Single substitutions in a nanobody designed against FtsE

The target is the bacterial cell division ATP-binding protein FtsE: MITIEGLSKTYAGTGRPALNDIALQIPKGAIYGILGRSGAGKSTLIRCLNLLERPTSGRILVNGQDITQLNKAALRDYRLRTGMIFQHFNLLHARTVADNVAVPLEIAGVPRAAREARVRELLELVDLSEKAAAFPSQLSGGQKQRVGIARALAARPEVLLCDEATSALDPETTASVLALLADINQRLNLTIVLITHQLEVVKTICDHAALLEQGEIVESGKLADLLVTPWSRLRQSLLHDPQAEQEFLTRHGVQGRPLCGVA

The starting nanobody, numbered sequentially along its chain, is: QVQLQESGGGLVQPGGSLRLSCAASGRISDIDILSWFRQAPGKEREFVAVASGIGGFKFYADSVQGRFTVSRDDAKNTVYLQMNSLKPEDTAVYYCAINKGGDYGSEYEYWGQGTQVTVSA

Every structure and effect on binding described here comes from a computational model, and none has been measured.

The first mutant carries G56S in CDR2, where the binder's Gly56 hydrogen bonds through its backbone to Asp77, on a target helix. Predicted affinity rises, and this mutant becomes the parent. Ser56 hydrogen bonds to Asp77 and, through its backbone, to the target's Arg81. Nearby, the binder's Gly55 loses its backbone bonds to those same residues, while Ile54 gains contact with the target's Ala74. The gain probably comes from offering the carboxylate a side-chain hydrogen bond that glycine cannot supply, along with a local resettling of the loop.

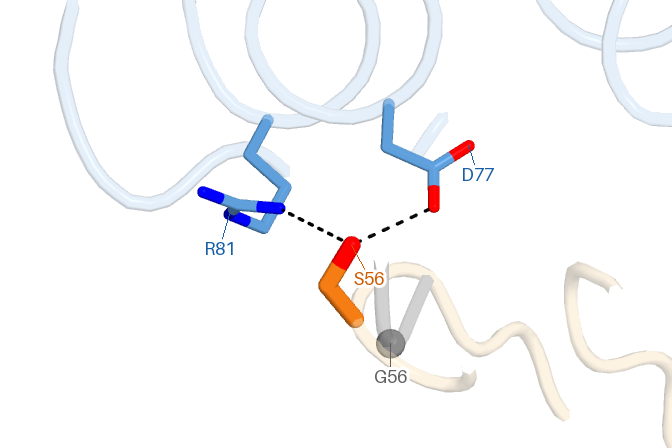
G56S is shown with target Asp77 and Arg81; in the close-ups the old side chain is gray, the new one orange and the target's residues blue. These views use one predicted model apiece and draw its polar contacts as dashes; a bond that most other predictions lack is treated as absent in the text.

I54V shortens the CDR2 side chain that rests against the target's Ala74. The substitution is predicted to be tolerated, with no advantage, and the parent is kept. Val54 still meets Ala74, and the binder's Ser56 adds a backbone hydrogen bond to Asp77. Either branched hydrophobic residue seems sufficient to cover so small a partner.

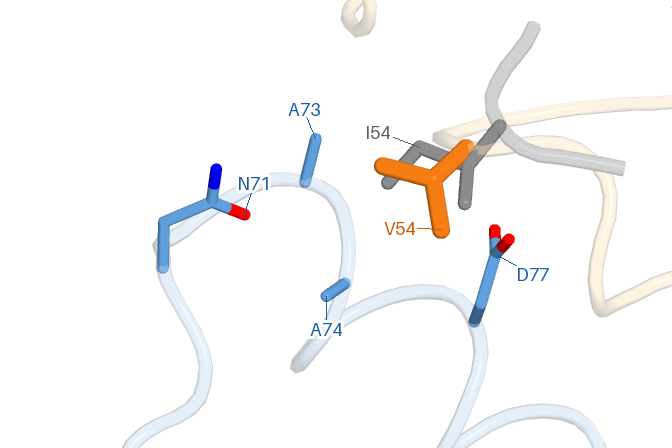
I54V is shown with target Asn71, Ala73, Ala74 and Asp77.

In CDR3, S106T adds a methyl group to a serine that hydrogen bonds to the target's Arg115. Predicted affinity is essentially unchanged, so Ser106 stays. Thr106 preserves the bond and lies against the target loop of Gly109, Val110 and Pro111. The hydroxyl evidently serves equally well in either residue, and the packing brings no net benefit.

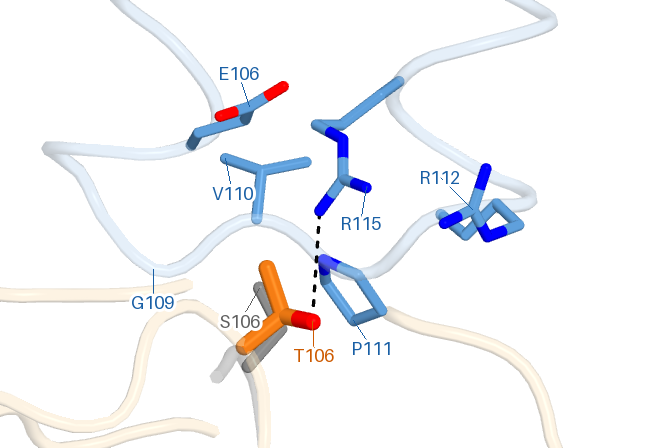
S106T is shown with target Glu106, Gly109, Val110, Pro111, Arg112 and Arg115.

V50I enlarges a CDR2 residue that only grazes the target's Ala108 and Val110. In silico the mutant performs on a par with the parent and is not carried forward. Ile50 reaches the target's Gly109, which suggests that there is room for an extra carbon but little to gain by filling it.

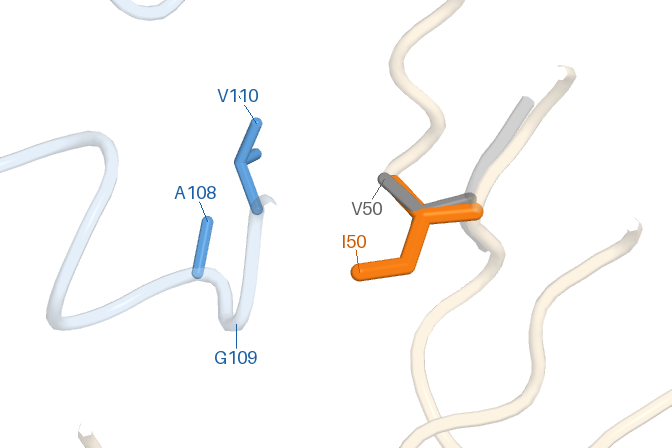
V50I is shown with target Ala108, Gly109 and Val110.

F59L replaces a CDR2 ring that nestles among the target's Leu105, Val110, Arg118, Ala155 and Arg156. This is predicted to weaken binding severely, and Phe59 is retained. The model no longer places the binder with confidence, so no new contacts can be assigned. Leucine is hydrophobic too, but probably lacks the broad, flat surface needed to span these aliphatic and arginine side chains.

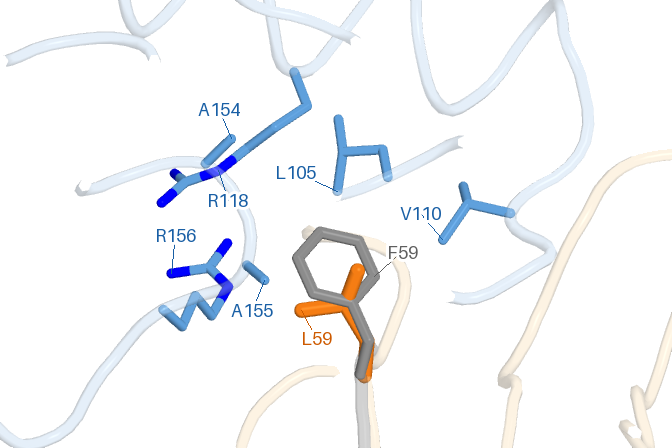
F59L is shown with target Leu105, Val110, Arg118, Ala154, Ala155 and Arg156.

In CDR1, I33S puts a small polar residue where isoleucine lies against the target's Gly109. The mutant underperforms in silico and is set aside. Ser33 only brushes Gly109, and the binder shifts on the target. Hydrogen bonds are lost from the binder's Ser52, Gln65 and Ser106 to the target's Asp77, Arg156 and Arg115, respectively. Ser52 bonds instead to the backbone of Ala108, and the binder's Tyr108 comes against the target's Pro111. Some bulk at position 33 may help to hold the binder in register.

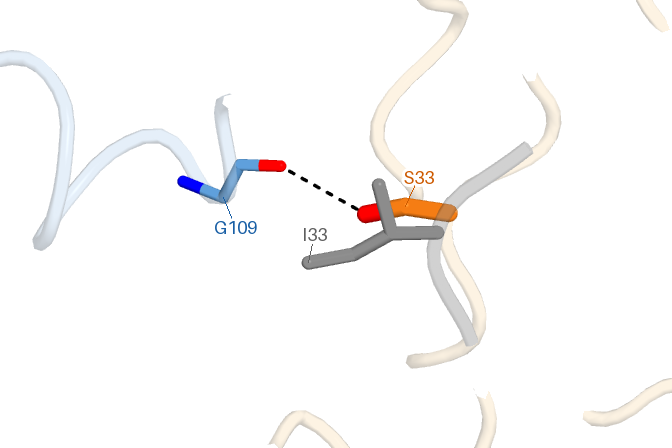
I33S is shown with target Gly109, with the parent laid onto the mutant's pose.

S52N alters the CDR2 serine that hydrogen bonds to the target's Asp77. Predicted affinity falls, leaving the parent in place. Asn52 bonds to the target's Arg76 instead, while the binder loses both the packing of Ile54 on Ala74 and the bond from its framework Gln65 to Arg156. The longer amide apparently cannot reproduce the close fit of a hydroxyl against Asp77.

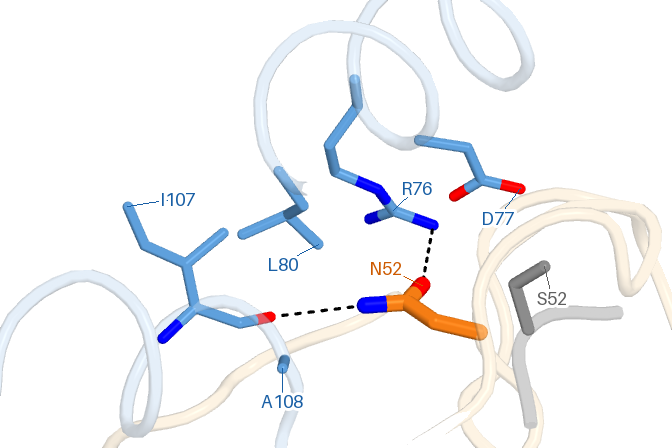
S52N is shown with target Arg76, Asp77, Leu80, Ile107 and Ala108.

F59D introduces a carboxylate in place of the binder ring that contacts the target's Leu105, Val110, Arg118, Ala155 and Arg156. The substitution is predicted to be highly damaging and is discarded. No reliable binding arrangement emerges. Although the arginines might seem to invite an acid, aspartate gives up the ring's packing and would bring a charge against nonpolar side chains.

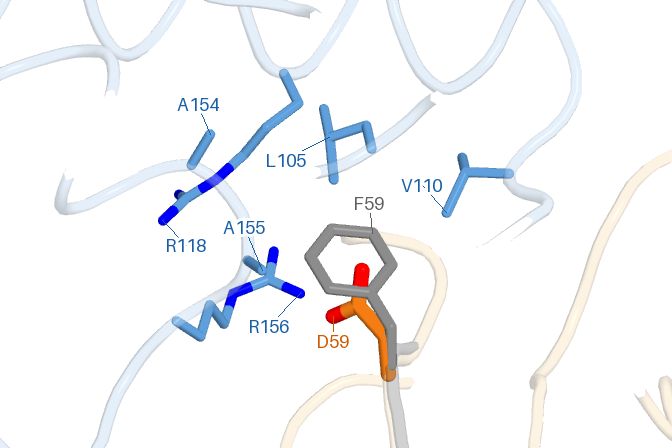
F59D is shown with target Leu105, Val110, Arg118, Ala154, Ala155 and Arg156, with the mutant laid onto the parent's pose.

I33T returns to the CDR1 isoleucine that sits on the target's Gly109. This mutant is predicted to bind about as well as the parent, which is retained. Thr33 makes only glancing contact with the target's Arg76, Ala108 and Gly109, and the binder's Ser56 gains packing against Asp77. Threonine shares isoleucine's branched beta carbon and serine does not, so modest branched bulk may matter more here than strong hydrophobicity.

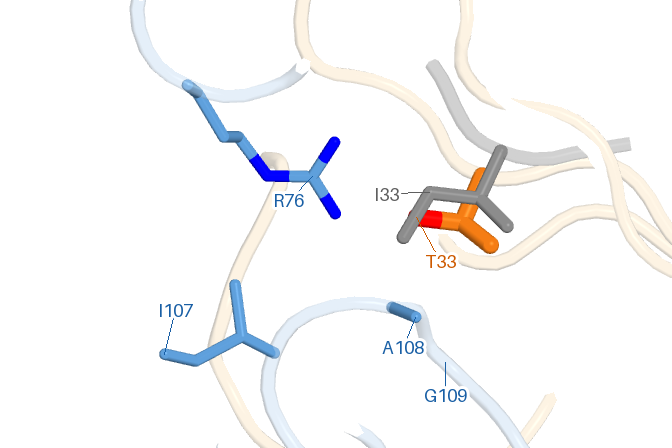
I33T is shown with target Arg76, Ile107, Ala108 and Gly109.

S52I exchanges the binder hydroxyl bonded to the target's Asp77 for a larger, nonpolar side chain. Predicted affinity falls sharply, and the mutant is dropped. The model cannot settle on a position for the binder. Isoleucine has no side-chain donor for the carboxylate and probably crowds it, consistent with the milder loss predicted for asparagine, which is larger than serine but still polar.

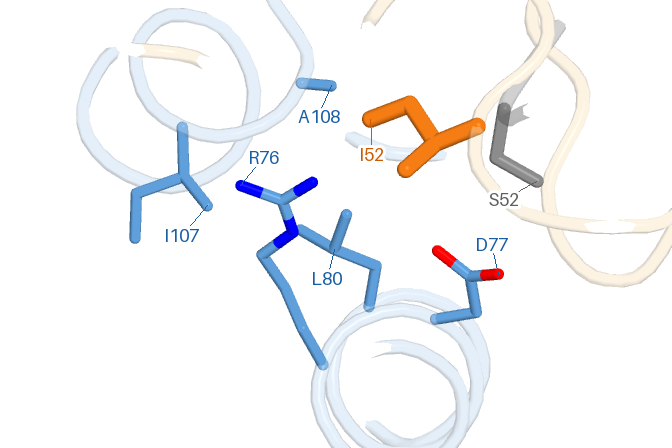
S52I is shown with target Arg76, Asp77, Leu80, Ile107 and Ala108.

F59V places a short, branched residue at the binder position that contacts the target's Leu105, Val110, Arg118, Ala155 and Arg156. The mutant is predicted to bind far worse, so the parent stands. Its placement on the target is again uncertain. Taken with leucine and aspartate, valine suggests that this site depends on the size and shape of the ring, for which hydrophobicity alone does not compensate.

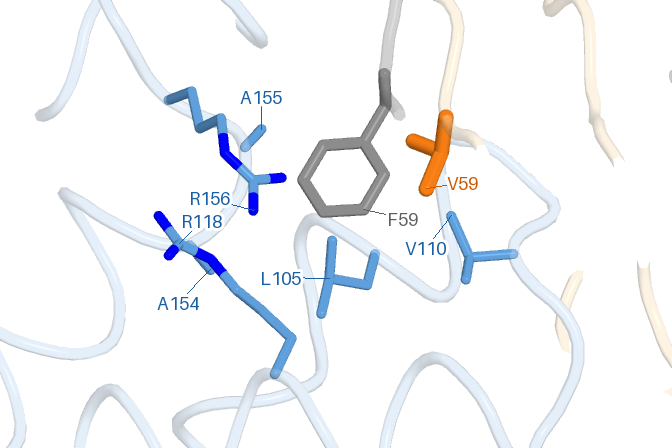
F59V is shown with target Leu105, Val110, Arg118, Ala154, Ala155 and Arg156.

F57Q concerns another CDR2 phenylalanine, which packs against the target's Asp77, Leu80, Ala108 and Ala155 and hydrogen bonds to Asp77 through its backbone. The substitution is predicted to weaken binding greatly and is not kept. The modelled complex is too uncertain for its contacts to be read. A flexible, polar glutamine probably cannot fill the largely nonpolar space that the ring occupies between these separate segments of the target.

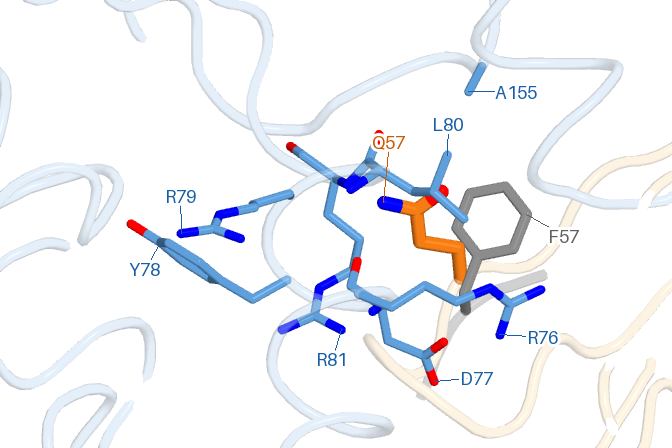
F57Q is shown with target Arg76, Asp77, Tyr78, Arg79, Leu80, Arg81 and Ala155, with the mutant laid onto the parent's pose.

Y108Q replaces the binder's CDR3 tyrosine, which hydrogen bonds to the backbone of the target's Gly109. The predicted effect is neutral, and Tyr108 remains. Gln108 has no consistent contact with the target, and the bond from the binder's Ser106 to Arg115 also disappears. Both hydrogen bonds thus seem to contribute little, perhaps because water can readily take their place.

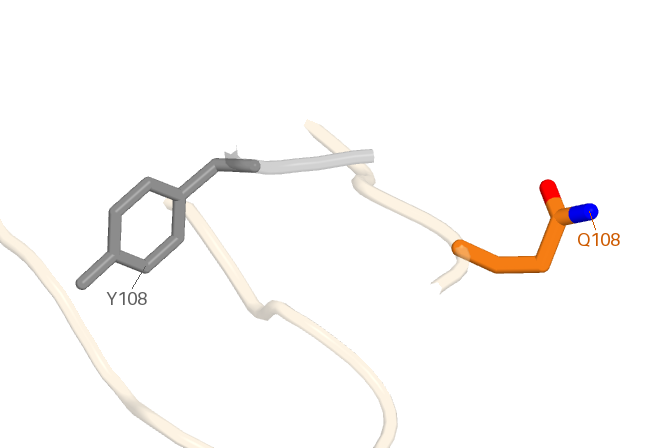
Y108Q is shown with the parent laid onto the mutant's pose, and no target residue is near enough to be drawn.

S56Q lengthens the CDR2 residue that hydrogen bonds to the target's Asp77 and, by its backbone, to Arg81. Predicted affinity holds level, and the parent keeps Ser56. Gln56 preserves the backbone bond to Arg81, lies along Asp77 and reaches out to hydrogen bond with the target's own Gln65. The position appears to accept neutral polar side chains of different lengths, with one hydrogen bond standing in for another.

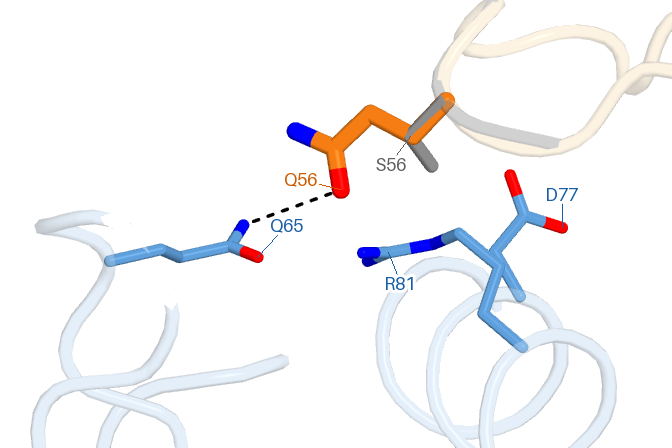
S56Q is shown with target Gln65, Asp77 and Arg81.

F57Y adds a hydroxyl to the binder ring that lies among the target's Asp77, Leu80, Ala108 and Ala155. The substitution is predicted to strengthen binding, and the new parent is G56S+F57Y. Tyr57 keeps this packing and the backbone bond to Asp77, adds contact with Arg81, and hydrogen bonds to the backbone of Ala155. Unlike glutamine, tyrosine supplies a polar group without sacrificing the ring, which probably holds the hydroxyl in place beside its partner.

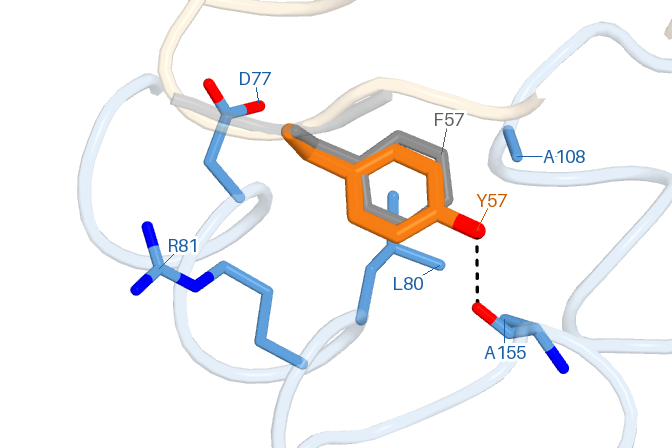
F57Y is shown with target Asp77, Leu80, Arg81, Ala108 and Ala155.

S52D puts an acid in place of the binder serine that hydrogen bonds to the target's Asp77. The mutant underperforms by a wide margin in silico and is rejected. Asp52 presses against Asp77, bringing like charges together. The binder's Ser56 loses its backbone bond to Arg81, and Ser106 loses the contacts it has in this parent with Gly109 and the backbone of Val110. Repulsion probably compounds the loss of the hydroxyl, since the similarly sized but neutral asparagine costs less.

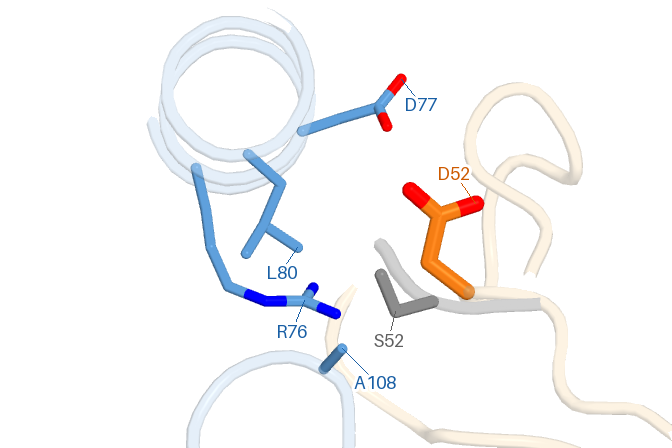
S52D is shown with target Arg76, Asp77, Leu80 and Ala108.

N99R introduces a long, basic side chain at a CDR3 position where asparagine makes no lasting contact with the target. It is predicted to be advantageous and is carried forward. Arg99 only skims the target's Glu106, Ile107 and Gly109. Elsewhere, the binder's Tyr104 gains packing on Ile107 and Ile54 on Asp77, while Ser106 loses its contacts with Gly109, Val110 and Arg115. Attraction to Glu106 or a repositioned CDR3 may contribute, but no salt bridge is seen and the contacts do not clearly explain the gain.

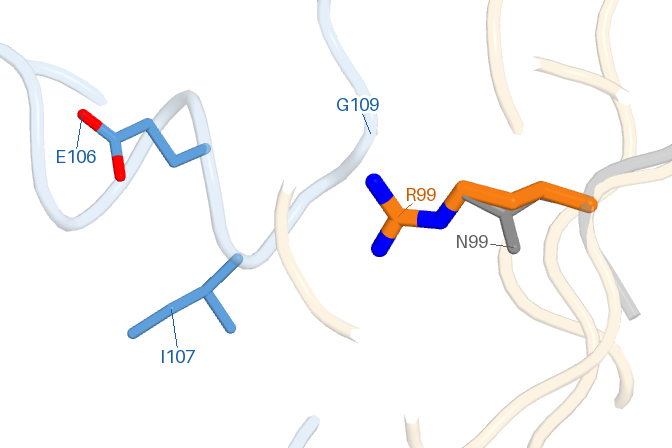
N99R is shown with target Glu106, Ile107 and Gly109.

The best design overall is G56S+F57Y+N99R, which has a confidently modelled interface and is predicted to bind far better than the starting nanobody. Its sequence is: QVQLQESGGGLVQPGGSLRLSCAASGRISDIDILSWFRQAPGKEREFVAVASGIGSYKFYADSVQGRFTVSRDDAKNTVYLQMNSLKPEDTAVYYCAIRKGGDYGSEYEYWGQGTQVTVSA

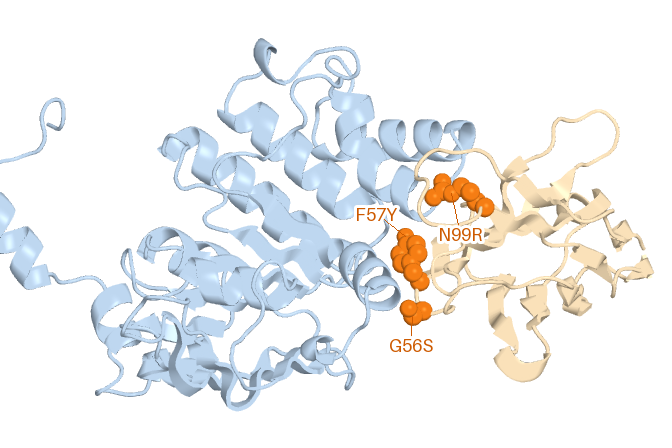
The final complex is shown with the target in pale blue, the binder in pale orange and the side chains that differ from the start as orange spheres.

Against this face of FtsE, the predictions favor an interface carried by CDR2, with aromatic rings at binder positions 57 and 59. Phenylalanine is preferred at 59, against the target's Leu105, Val110, Ala155 and Arg156. Tyrosine does best at 57, where it packs on Leu80 and Ala108 and also bonds to the backbone of Ala155. Around the target's Asp77, the predictions favor neutral hydrogen-bond donors: serine specifically at binder position 52, and serine or glutamine over glycine at 56.

In the final model, the binder's framework adds packing from Phe37 and Phe47 on the target's Pro111, and polar contacts from Tyr60, Asp62 and Gln65 to Arg156, though none of these positions is varied here. Arginine is favored over asparagine at binder position 99, for uncertain reasons. Positions 50 and 54 accept valine or isoleucine, 33 accepts isoleucine or threonine, and 106 and 108 tolerate the polar replacements tried. The changes to avoid, according to the predictions, are removing either CDR2 ring, shrinking position 33 to serine, and placing anything larger at 52, especially a nonpolar or acidic side chain beside the target's Asp77.